# Fitting an antibody to a BolA-like protein

A tyrosine on one helix marks a site where helices and strands meet on our target, the BolA-like protein of Blochmannia. The binder is an antibody Fv with a heavy chain (HC) and a light chain (LC). All structures and changes in binding described here are computed, and none has been measured.

Target sequence: MYADEIKKILSKNLSLQEIYVFVDQDHYKIIVVDQIFVDKSKLEQHKMVYAPITKYIVDNKIHSISIYSFNPQEWKICRKYYIK

Starting design: VH: EVQLVESGGGLVQPGGSLRLSCAASGFTFSNHKMNWVRQAPGKGLEWVGEIRSKKKSYTTHYAESVKGRFTISRDDSKNSLYLQMNSLKTEDTAVYYCARFVPYGIIIGGDLADDSPWGQGTTVTVSS VL: DIVMTQTPLSLSVTPGQPASISCKSSQSLLNSFNIELLNWVLQKPGQSPQRLIYEAFQRDSGVPDRFSGSGSGTDFTLKISRVEAEDVGVYYCMQLLKGATFGQGTKLEIK

Structure prediction before any mutation:
């Protein structure tokens, strides 16, 4: 299981305020929250998150990942739909 | 660029058979569940069935209206999805689309894409 | 099978006015991650369908912010805050929890 390793890599590379990693079978859900995402397109935000963990996908260590990125303002509204 | 291109449609008599193909490009086809959807003339979209990836043992699921008559298969080495249609009925007349549905948002696996692509469709007409 | 029911089936809207489309599922669409597996799809005249909203409220890339999705469990809504001429077409809700199932579609026209 690579959940903790993903959290460490993302923390090291992006200095994020909040990081959540969930796994169900071989699918990973990654939620990241930080001010750095303000005024960026969702595509740009997802590329920032994907870049440091590309190795795990290319090396077939992880089959698939859902990436959810939020600035803190968005997260305040959306949190209830992703974490309970 | 992600593309899905359907082919093999045509005119066929009731009781006949037809095989549709869908050529995929621009993503790692073997990693994805694939779907067939149809639309009868002047009607809404109807899901036909799905086939899962090799990692999910190529498991298939079908709508009740086609179960037992249609078979979905894939060839990952050719990036191709297939629909074998047997015992065709006039009610099977439709445009048939192949599609990749993304139930969890972005698919990662070499495919950093934020979409759910559909092909342009291929027309099947079942008529005497 | 999960049944998806849309209302209205037809909607005629003056440009600049809001529109709202309801979708109800026969069972909850929450998965094990607490994500609503409901999409909104638009089919413009003469075109293949295209996804607008995924996971009930997430807009796809390039979808204008006048489109918004909401709801949970079995009741979902698509809203267009100001309808434009380019928004004409048929809107479908679809579930992805067990296979896929579409609503009947809602035809949006400009009056």
């Amino acid at each position: 299981m690579y959940a903790d390793e993903i959290k460490k890599i993302l923390s090291k590379n992006l200095s994020l305020q909040e990081i959540y990693v969930f796994v169900d079978q071989d699918h990973y859900k990654i939620i990241v929250v930080d001010q750095i995402f303000v005024d960026k397109s969702k595509l740009e935000q997802h590329k920032m998150v994907y870049a440091p963990i590309t190795k795990y996908i290319v090396d077939n260590k992880i089959h698939s990942i859902s990436i959810y990125s939020f600035n803190p303002q968005e997260w305040k509204i959306c949190r209830k739909y992703y974490i309970k | 660029e992600v593309q899905l291109v359907e082919s093999g449609g045509g005119l066929v008599q009731p009781g006949g058979s037809l095989r549709l193909s869908c050529a995929a490009s621009g993503f790692t086809f073997s990693n994805h569940k694939m779907n067939w959807v149809r639309q009868a003339p002047g009607k809404g979209l109807e899901w036909v069935g799905e086939i899962r990836s090799k990692k999910k043992s190529y498991t298939t699921h079908y709508a009740e209206s086609v179960k037992g008559r249609f078979t979905i298969s894939r060839d990952d080495s050719k990036n191709s999805l297939y629909l074998q249609m047997n015992s065709l009925k006039t009610e099977d007349t439709a445009v048939y689309y192949c599609a990749r549905f993304v139930p969890y948002g972005i698919i990662i696996g070499g495919d950093l894409a934020d979409d759910s692509p559909w092909g342009q469709g291929t027309t099947v007409t079942v008529s005497s | 099978d999960i049944v998806m029911t849309q209302t209205p089936l037809s909607l005629s809207v003056t440009p600049g006015q809001p529109a709202s489309i309801s979708c109800k599922s026969s069972q909850s669409l929450l998965n094990s991650f607490n994500i609503e597996l409901l999409n909104w799809v638009l089919q413009k005249p003469g075109q293949s369908p295209q996804r607008l909203i995924y996971e009930a409220f997430q807009r796809d890339s390039g979808v204008p912010d006048r489109f918004s999705g909401s709801g949970s469990g079995t009741d979902f809504t698509l809203k267009i805050s100001r309808v434009e001429a380019e928004d004409v077409g048929v809107y479908y809700c679809m579930q992805l929890l067990k296979g896929a199932t579409f609503g009947q579609g809602t035809k949006l026209e400009i009056k």

Numbering runs sequentially along each chain rather than following an antibody scheme. Mutations are always in the binder, and contact partners without an HC or LC label belong to the target.

## LC p.Phe57Pro

LC Phe57, in CDR-L2, rests against target Tyr81 and Tyr82. Is a proline mutant expected to keep, gain or lose binding?

Result: It is likely to keep it, and the starting design stays. Proline touches only Tyr81, while LC Asn34 reaches Lys84 and LC Ile35 reaches Lys29, perhaps compensating.

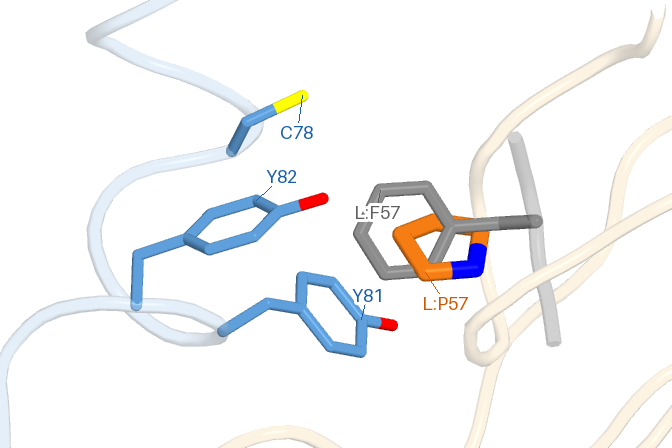
LC p.Phe57Pro, with the old side chain gray, the new one orange, and target Cys78, Tyr81 and Tyr82 blue. In every panel, a dashed line is a polar contact in that particular model; only those that persist from model to model count as bonds in the text.

## HC p.Asp111Glu

HC Asp111, in CDR-H3, has no lasting contact with the target. Should lengthening it to glutamate count as a gain-of-binding mutation?

Result: Yes, the predicted gain is large, and the mutation is carried forward. Glutamate only grazes Tyr50, which hardly explains the effect. Elsewhere, HC Ile106 meets Ser64, HC Ile107 meets Ile57, and LC Ile35 trades Tyr68 for Tyr82, so the loops may settle better.

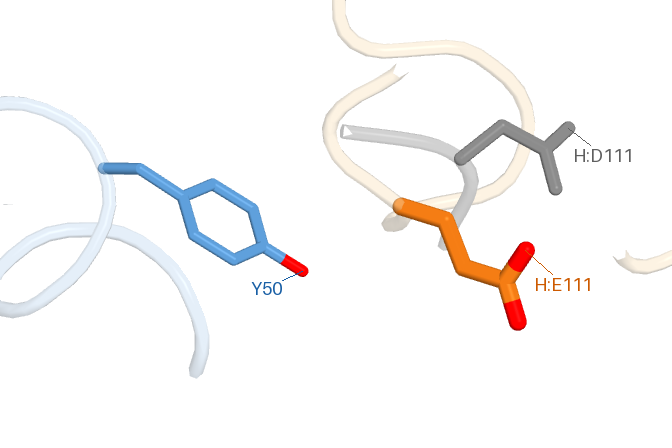
HC p.Asp111Glu beside target Tyr50.

## HC p.Ile107Tyr and HC p.Asp114Gly

In CDR-H3, HC Ile107 lies against Tyr50, Ile57, Ile65 and Ile67 and pairs its backbone with that of Ile65. HC Asp114 touches Leu43. With tyrosine and glycine in their places, does the mutant retain less affinity than the best design so far?

Result: Yes, it is predicted to retain far less. Tyrosine keeps the backbone hydrogen bond but stops packing against Ile57 and Ile65. Glycine gives up Leu43, and HC Leu112 leaves His46 and Lys47. Either mutation could be responsible.

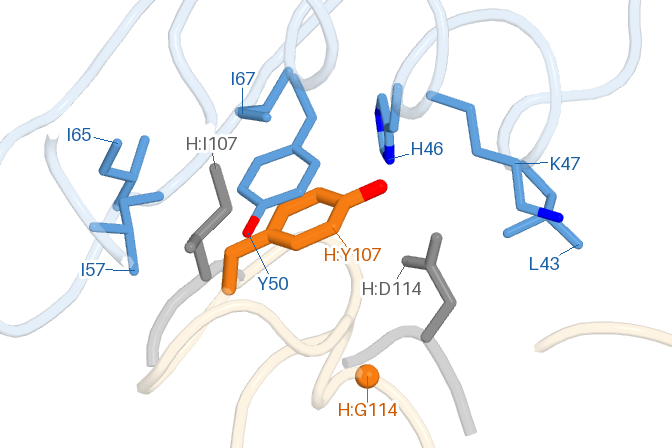
HC p.Ile107Tyr and p.Asp114Gly with target Leu43, Tyr50, Ile57, Ile65 and Ile67.

## HC p.Tyr104Arg and HC p.Leu112Trp

Both CDR-H3 positions face a target helix: HC Tyr104 touches His46, and HC Leu112 covers His46, Lys47 and Tyr50. If we make them arginine and tryptophan, do we lose affinity?

Result: Yes, computed affinity falls. Arginine finds no stable partner, and tryptophan lies against Leu43 and Tyr50. A positive charge may be unwelcome near this helix's lysines, or the indole may be too bulky.

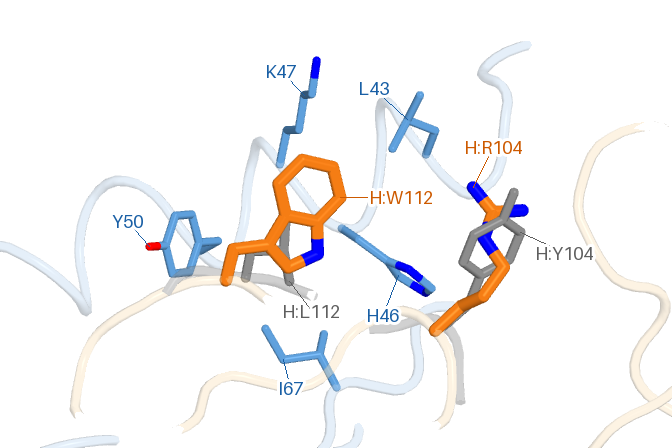
HC p.Tyr104Arg and p.Leu112Trp with target Leu43, His46, Lys47 and Tyr50.

## LC p.Phe33Asn

LC Phe33, in CDR-L1, spreads across Phe22, Val23, Asp24, His27, Tyr28 and Lys29, and its backbone hydrogen-bonds to Lys29. Would you expect asparagine to keep, gain or lose binding?

Result: It is likely to lose a great deal. The modelled complex is too uncertain for its contacts to be read. In this design, the broad ring may help hold the antibody in place.

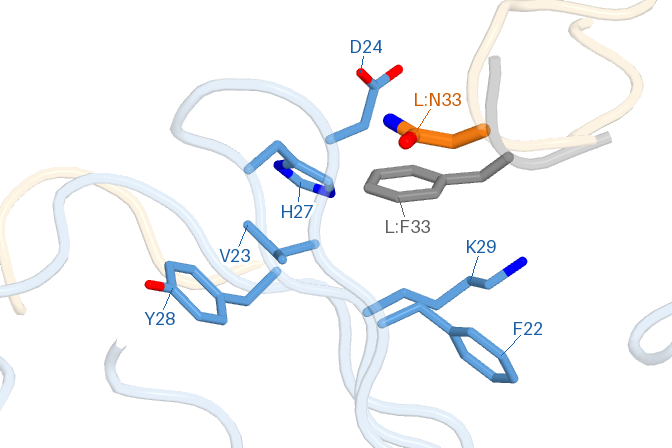
LC p.Phe33Asn with target Phe22, Asp24, His27 and Lys29.

## HC p.Ile108Trp

HC Ile108, in CDR-H3, only brushes His63 and Ser64. Is the larger tryptophan a gain-of-binding mutation?

Result: No, predicted binding drops sharply. Tryptophan leans on Ser64, but HC Ile106 loses that residue, HC Leu112 loses Tyr50, and LC Phe33 loses Tyr28. The ring seems to make its contact at the expense of others.

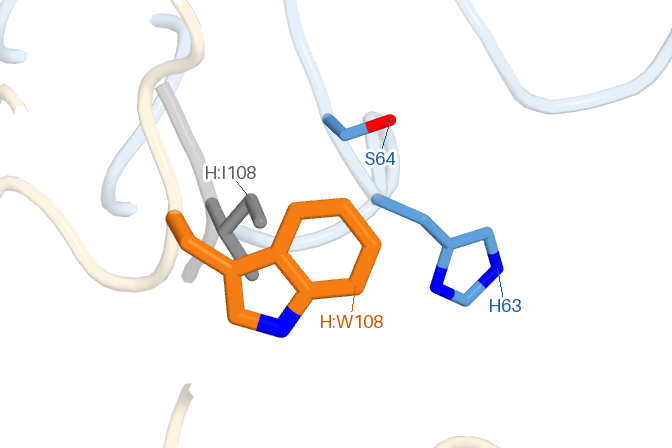
HC p.Ile108Trp beside target His63 and Ser64.

## HC p.Asp114Tyr and LC p.Gln58Ile

HC Asp114 sits against Leu43, while LC Gln58, in CDR-L2, hydrogen-bonds to Tyr82. Does a mutant with tyrosine and isoleucine here retain less affinity than the best design so far?

Result: Yes, its modelled affinity is much lower. Tyrosine still meets Leu43, but isoleucine only skims Tyr68, and LC Ile35 moves from Tyr82 to Tyr68. Isoleucine's side chain cannot hydrogen-bond, a plausible cost, although neither mutation is tested alone.

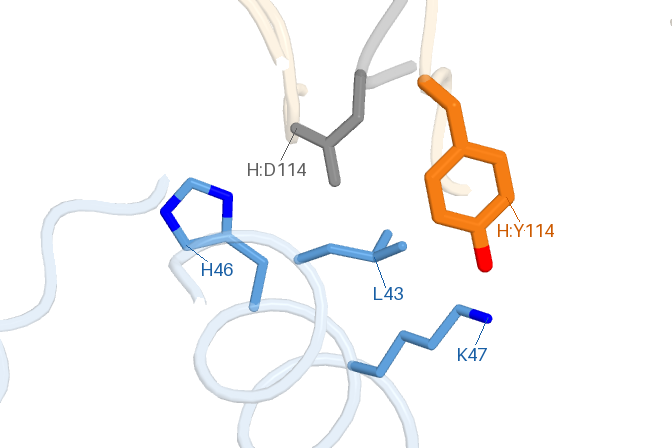
HC p.Asp114Tyr with target Leu43, His46 and Lys47.

## HC p.Tyr104Phe and LC p.Phe57Asp

HC Tyr104 touches His46, and LC Phe57 lies against Tyr81 and Tyr82. If we remove the hydroxyl from the first and turn the second into aspartate, do we lose affinity?

Result: Yes, predicted affinity falls. HC Phe104 reaches Lys42, Leu43 and His46, but LC Asp57 holds no lasting contact. A small charged group may suit the target's tyrosines poorly, though the two effects cannot be separated.

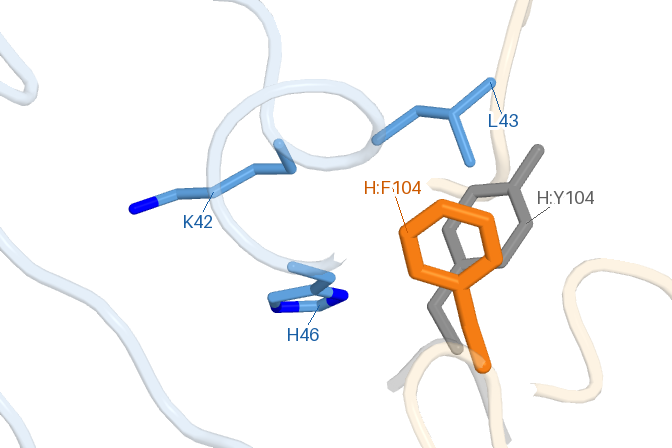
HC p.Tyr104Phe with target Lys42, Leu43 and His46.

## LC p.Ile35Leu and LC p.Phe57Tyr

LC Ile35, in CDR-L1, shares Tyr82 with LC Phe57, which also touches Tyr81. Are the conservative changes to leucine and tyrosine expected to keep, gain or lose binding?

Result: They are likely to lose binding. Leucine contacts Lys29, Tyr68 and Tyr82, while tyrosine keeps only Tyr81. HC Ile106 shifts from Ser64 to His27, among other rearrangements. These mixed changes offer no clear explanation.

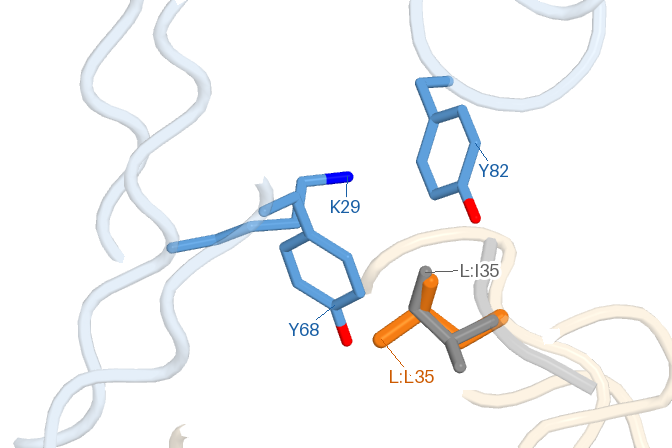
LC p.Ile35Leu with target Lys29, Tyr68 and Tyr82.

## LC p.Phe33Ser

LC Phe33 still covers the patch between Phe22 and Lys29. Should the small, polar serine be considered a gain-of-binding mutation?

Result: No, a large loss is predicted. As with asparagine, no reliable bound arrangement emerges, again suggesting that the design at this stage relies on the ring.

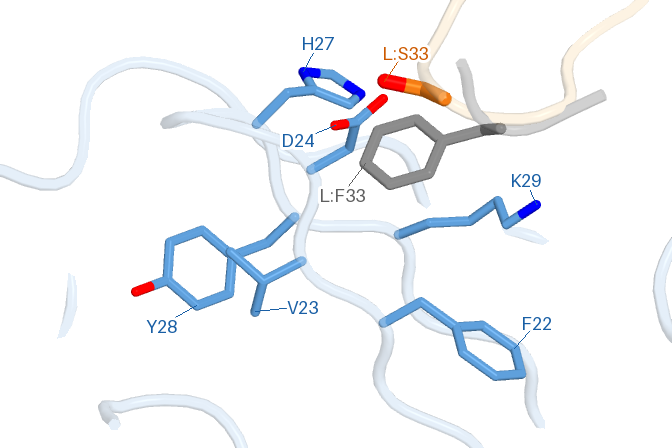
LC p.Phe33Ser with target Phe22, Asp24, His27 and Lys29.

## HC p.Tyr104Gly

Glycine removes the whole side chain of HC Tyr104, which rests on His46. Does this mutant retain less affinity than the best design so far?

Result: No, it is predicted to hold more, and the mutation is carried forward. Glycine lightly touches His46 and Ile67, LC Ile35 regains Tyr68, and LC Phe57 loses Tyr82. The benefit may come from backbone freedom that helps CDR-H3 lie along the target's strand.

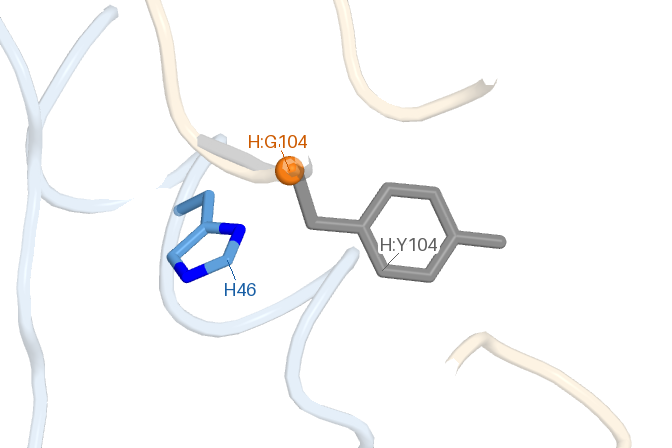
HC p.Tyr104Gly beside target His46.

## HC p.Ile107Val and LC p.Phe33Asn

HC Ile107 nestles among Tyr50, Ile57, Ile65 and Ile67, while LC Phe33 covers its patch around Asp24 and Lys29. If we make them valine and asparagine, do we lose affinity?

Result: No, computed affinity rises, and both mutations are carried forward. Valine keeps Tyr50, Ile65 and the backbone pairing, while asparagine only grazes Asp24 and Lys29. New hydrogen bonds join HC Gly109 to His63 and LC Ser61 to Leu43. HC Lys55 loses its bonds to Asn60 and Ile62, and HC Lys56 its salt bridge to Asp26.

The same asparagine fares badly in the earlier design, so context matters. Valine, HC Gly104 or both may seat CDR-H3 well enough to make the ring dispensable, but no mutant isolates the cause.

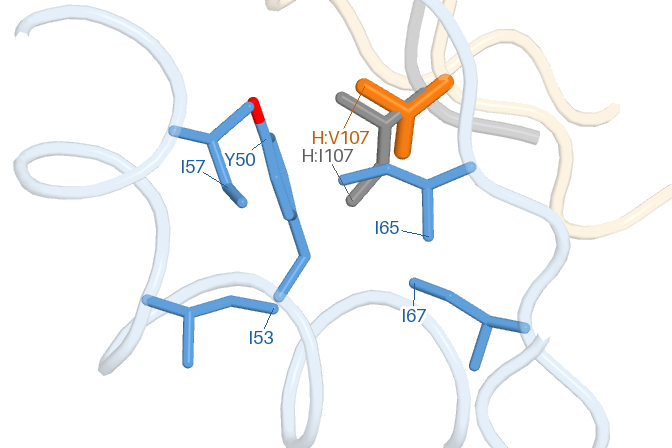
HC p.Ile107Val with target Tyr50, Ile53, Ile57, Ile65 and Ile67.

## HC p.Leu112Ile

HC Leu112 lies across His46, Lys47 and Tyr50. Is its isomer expected to keep, gain or lose binding?

Result: It is likely to lose binding. Isoleucine keeps His46 and Tyr50 but misses Lys47, and HC Lys55 leaves His63. Branching closer to the backbone probably fits this helix less well.

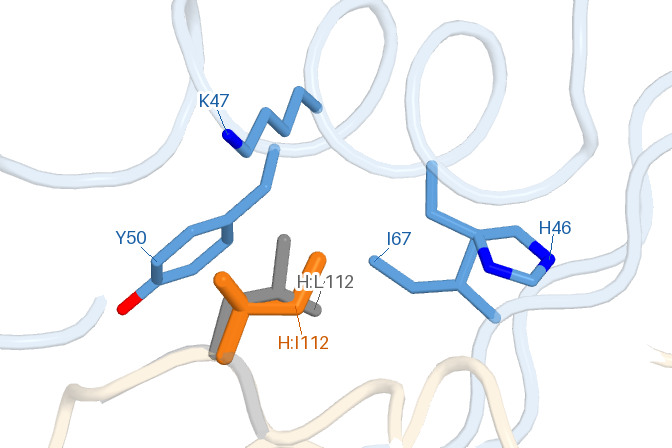
HC p.Leu112Ile with target His46, Lys47, Tyr50 and Ile67.

## HC p.Val107Trp

HC Val107 fits against Tyr50 and Ile65. Does tryptophan make a gain-of-binding mutant?

Result: No, modelled binding is far weaker. The backbone pairing survives, but the side chain exchanges Ile65 for Ile67. HC Gly105 loses its hydrogen bond to His46, and HC Leu112 loses His46 and Lys47, suggesting that the indole pushes the loop off the helix.

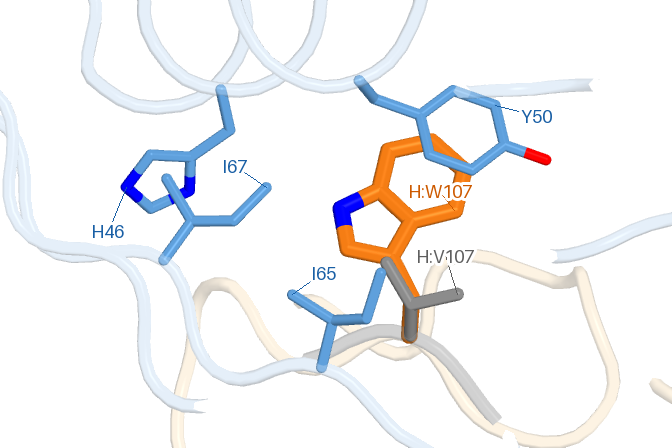
HC p.Val107Trp with target His46, Tyr50, Ile65 and Ile67.

## HC p.Val107Tyr

Tyrosine puts a smaller ring where HC Val107 meets Tyr50 and Ile65. Does this mutant retain less affinity than the best design so far?

Result: Yes, far less is predicted. Tyrosine keeps valine's contacts and adds Ile67, and LC Ser32 bonds to Asp24, so the contacts do not explain the loss. Crowding is one possibility, since every mutant with a ring here fares badly.

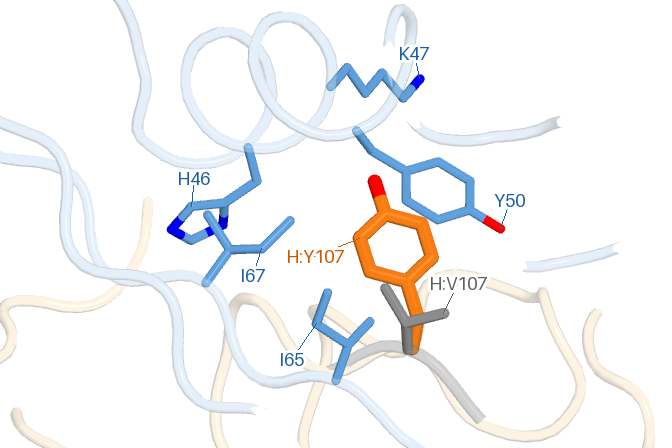
HC p.Val107Tyr with target His46, Lys47, Tyr50, Ile65 and Ile67.

## HC p.Ile108Gln

HC Ile108 now has just a glancing contact with His63. If we make it glutamine, do we lose affinity?

Result: Yes, predicted affinity falls steeply. Glutamine brushes His63 too, and HC Lys55 loses that residue, a small change for so large an effect. Isoleucine's preference for an extended backbone may matter, which would also fit the tryptophan result at this position.

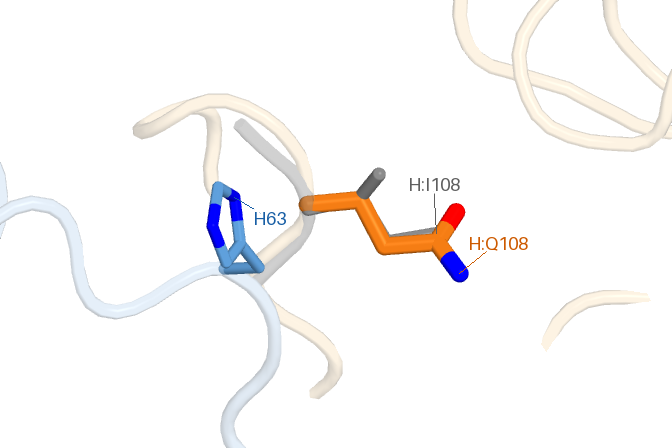
HC p.Ile108Gln beside target His63.

## The best design and what this target wants

The best design overall combines HC p.Tyr104Gly, p.Ile107Val and p.Asp111Glu with LC p.Phe33Asn. It is predicted to bind far better than the start, and its interface is modelled with confidence.

Final design: VH: EVQLVESGGGLVQPGGSLRLSCAASGFTFSNHKMNWVRQAPGKGLEWVGEIRSKKKSYTTHYAESVKGRFTISRDDSKNSLYLQMNSLKTEDTAVYYCARFVPGGIVIGGELADDSPWGQGTTVTVSS VL: DIVMTQTPLSLSVTPGQPASISCKSSQSLLNSNNIELLNWVLQKPGQSPQRLIYEAFQRDSGVPDRFSGSGSGTDFTLKISRVEAEDVGVYYCMQLLKGATFGQGTKLEIK

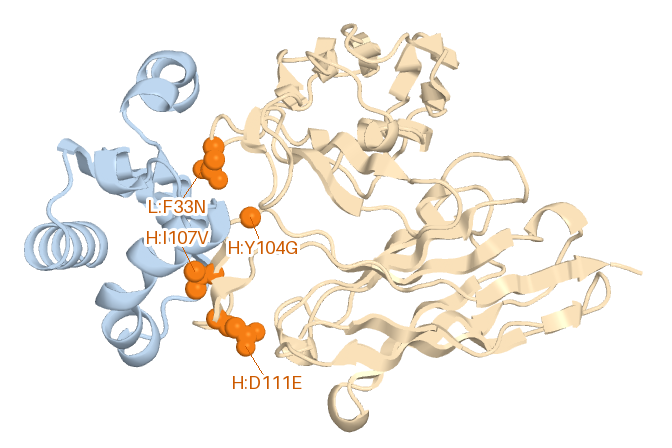
The final complex, with the target pale blue, the binder pale orange and the side chains that differ from the start as orange spheres.

The predictions favor a CDR-H3 that pairs with the target backbone to backbone: HC Gly105 with Ile67, HC Val107 with Ile65, and HC Gly109 with His63. They prefer compact, branched hydrophobic side chains at HC 107 and 108, glycine over tyrosine at HC 104, and glutamate over aspartate at HC 111. Against the helix bearing Tyr50, they favor leucine at HC 112, while HC Asp114 touches Leu43 and hydrogen-bonds to His46.

The light chain holds the target's other tyrosines. LC Glu55 and LC Gln58 supply hydrogen bonds to Tyr68 and Tyr82, and LC Ile35 and LC Phe57 offer nonpolar surfaces to Tyr82 and Tyr81.

The predictions argue against large rings at HC 107, tryptophan or glutamine at HC 108, and isoleucine at HC 112. Replacing HC Asp114 or LC Gln58 also looks risky, although that evidence comes from paired mutations. Loss of the LC Phe33 ring is tolerated here only alongside HC Gly104 and HC Val107.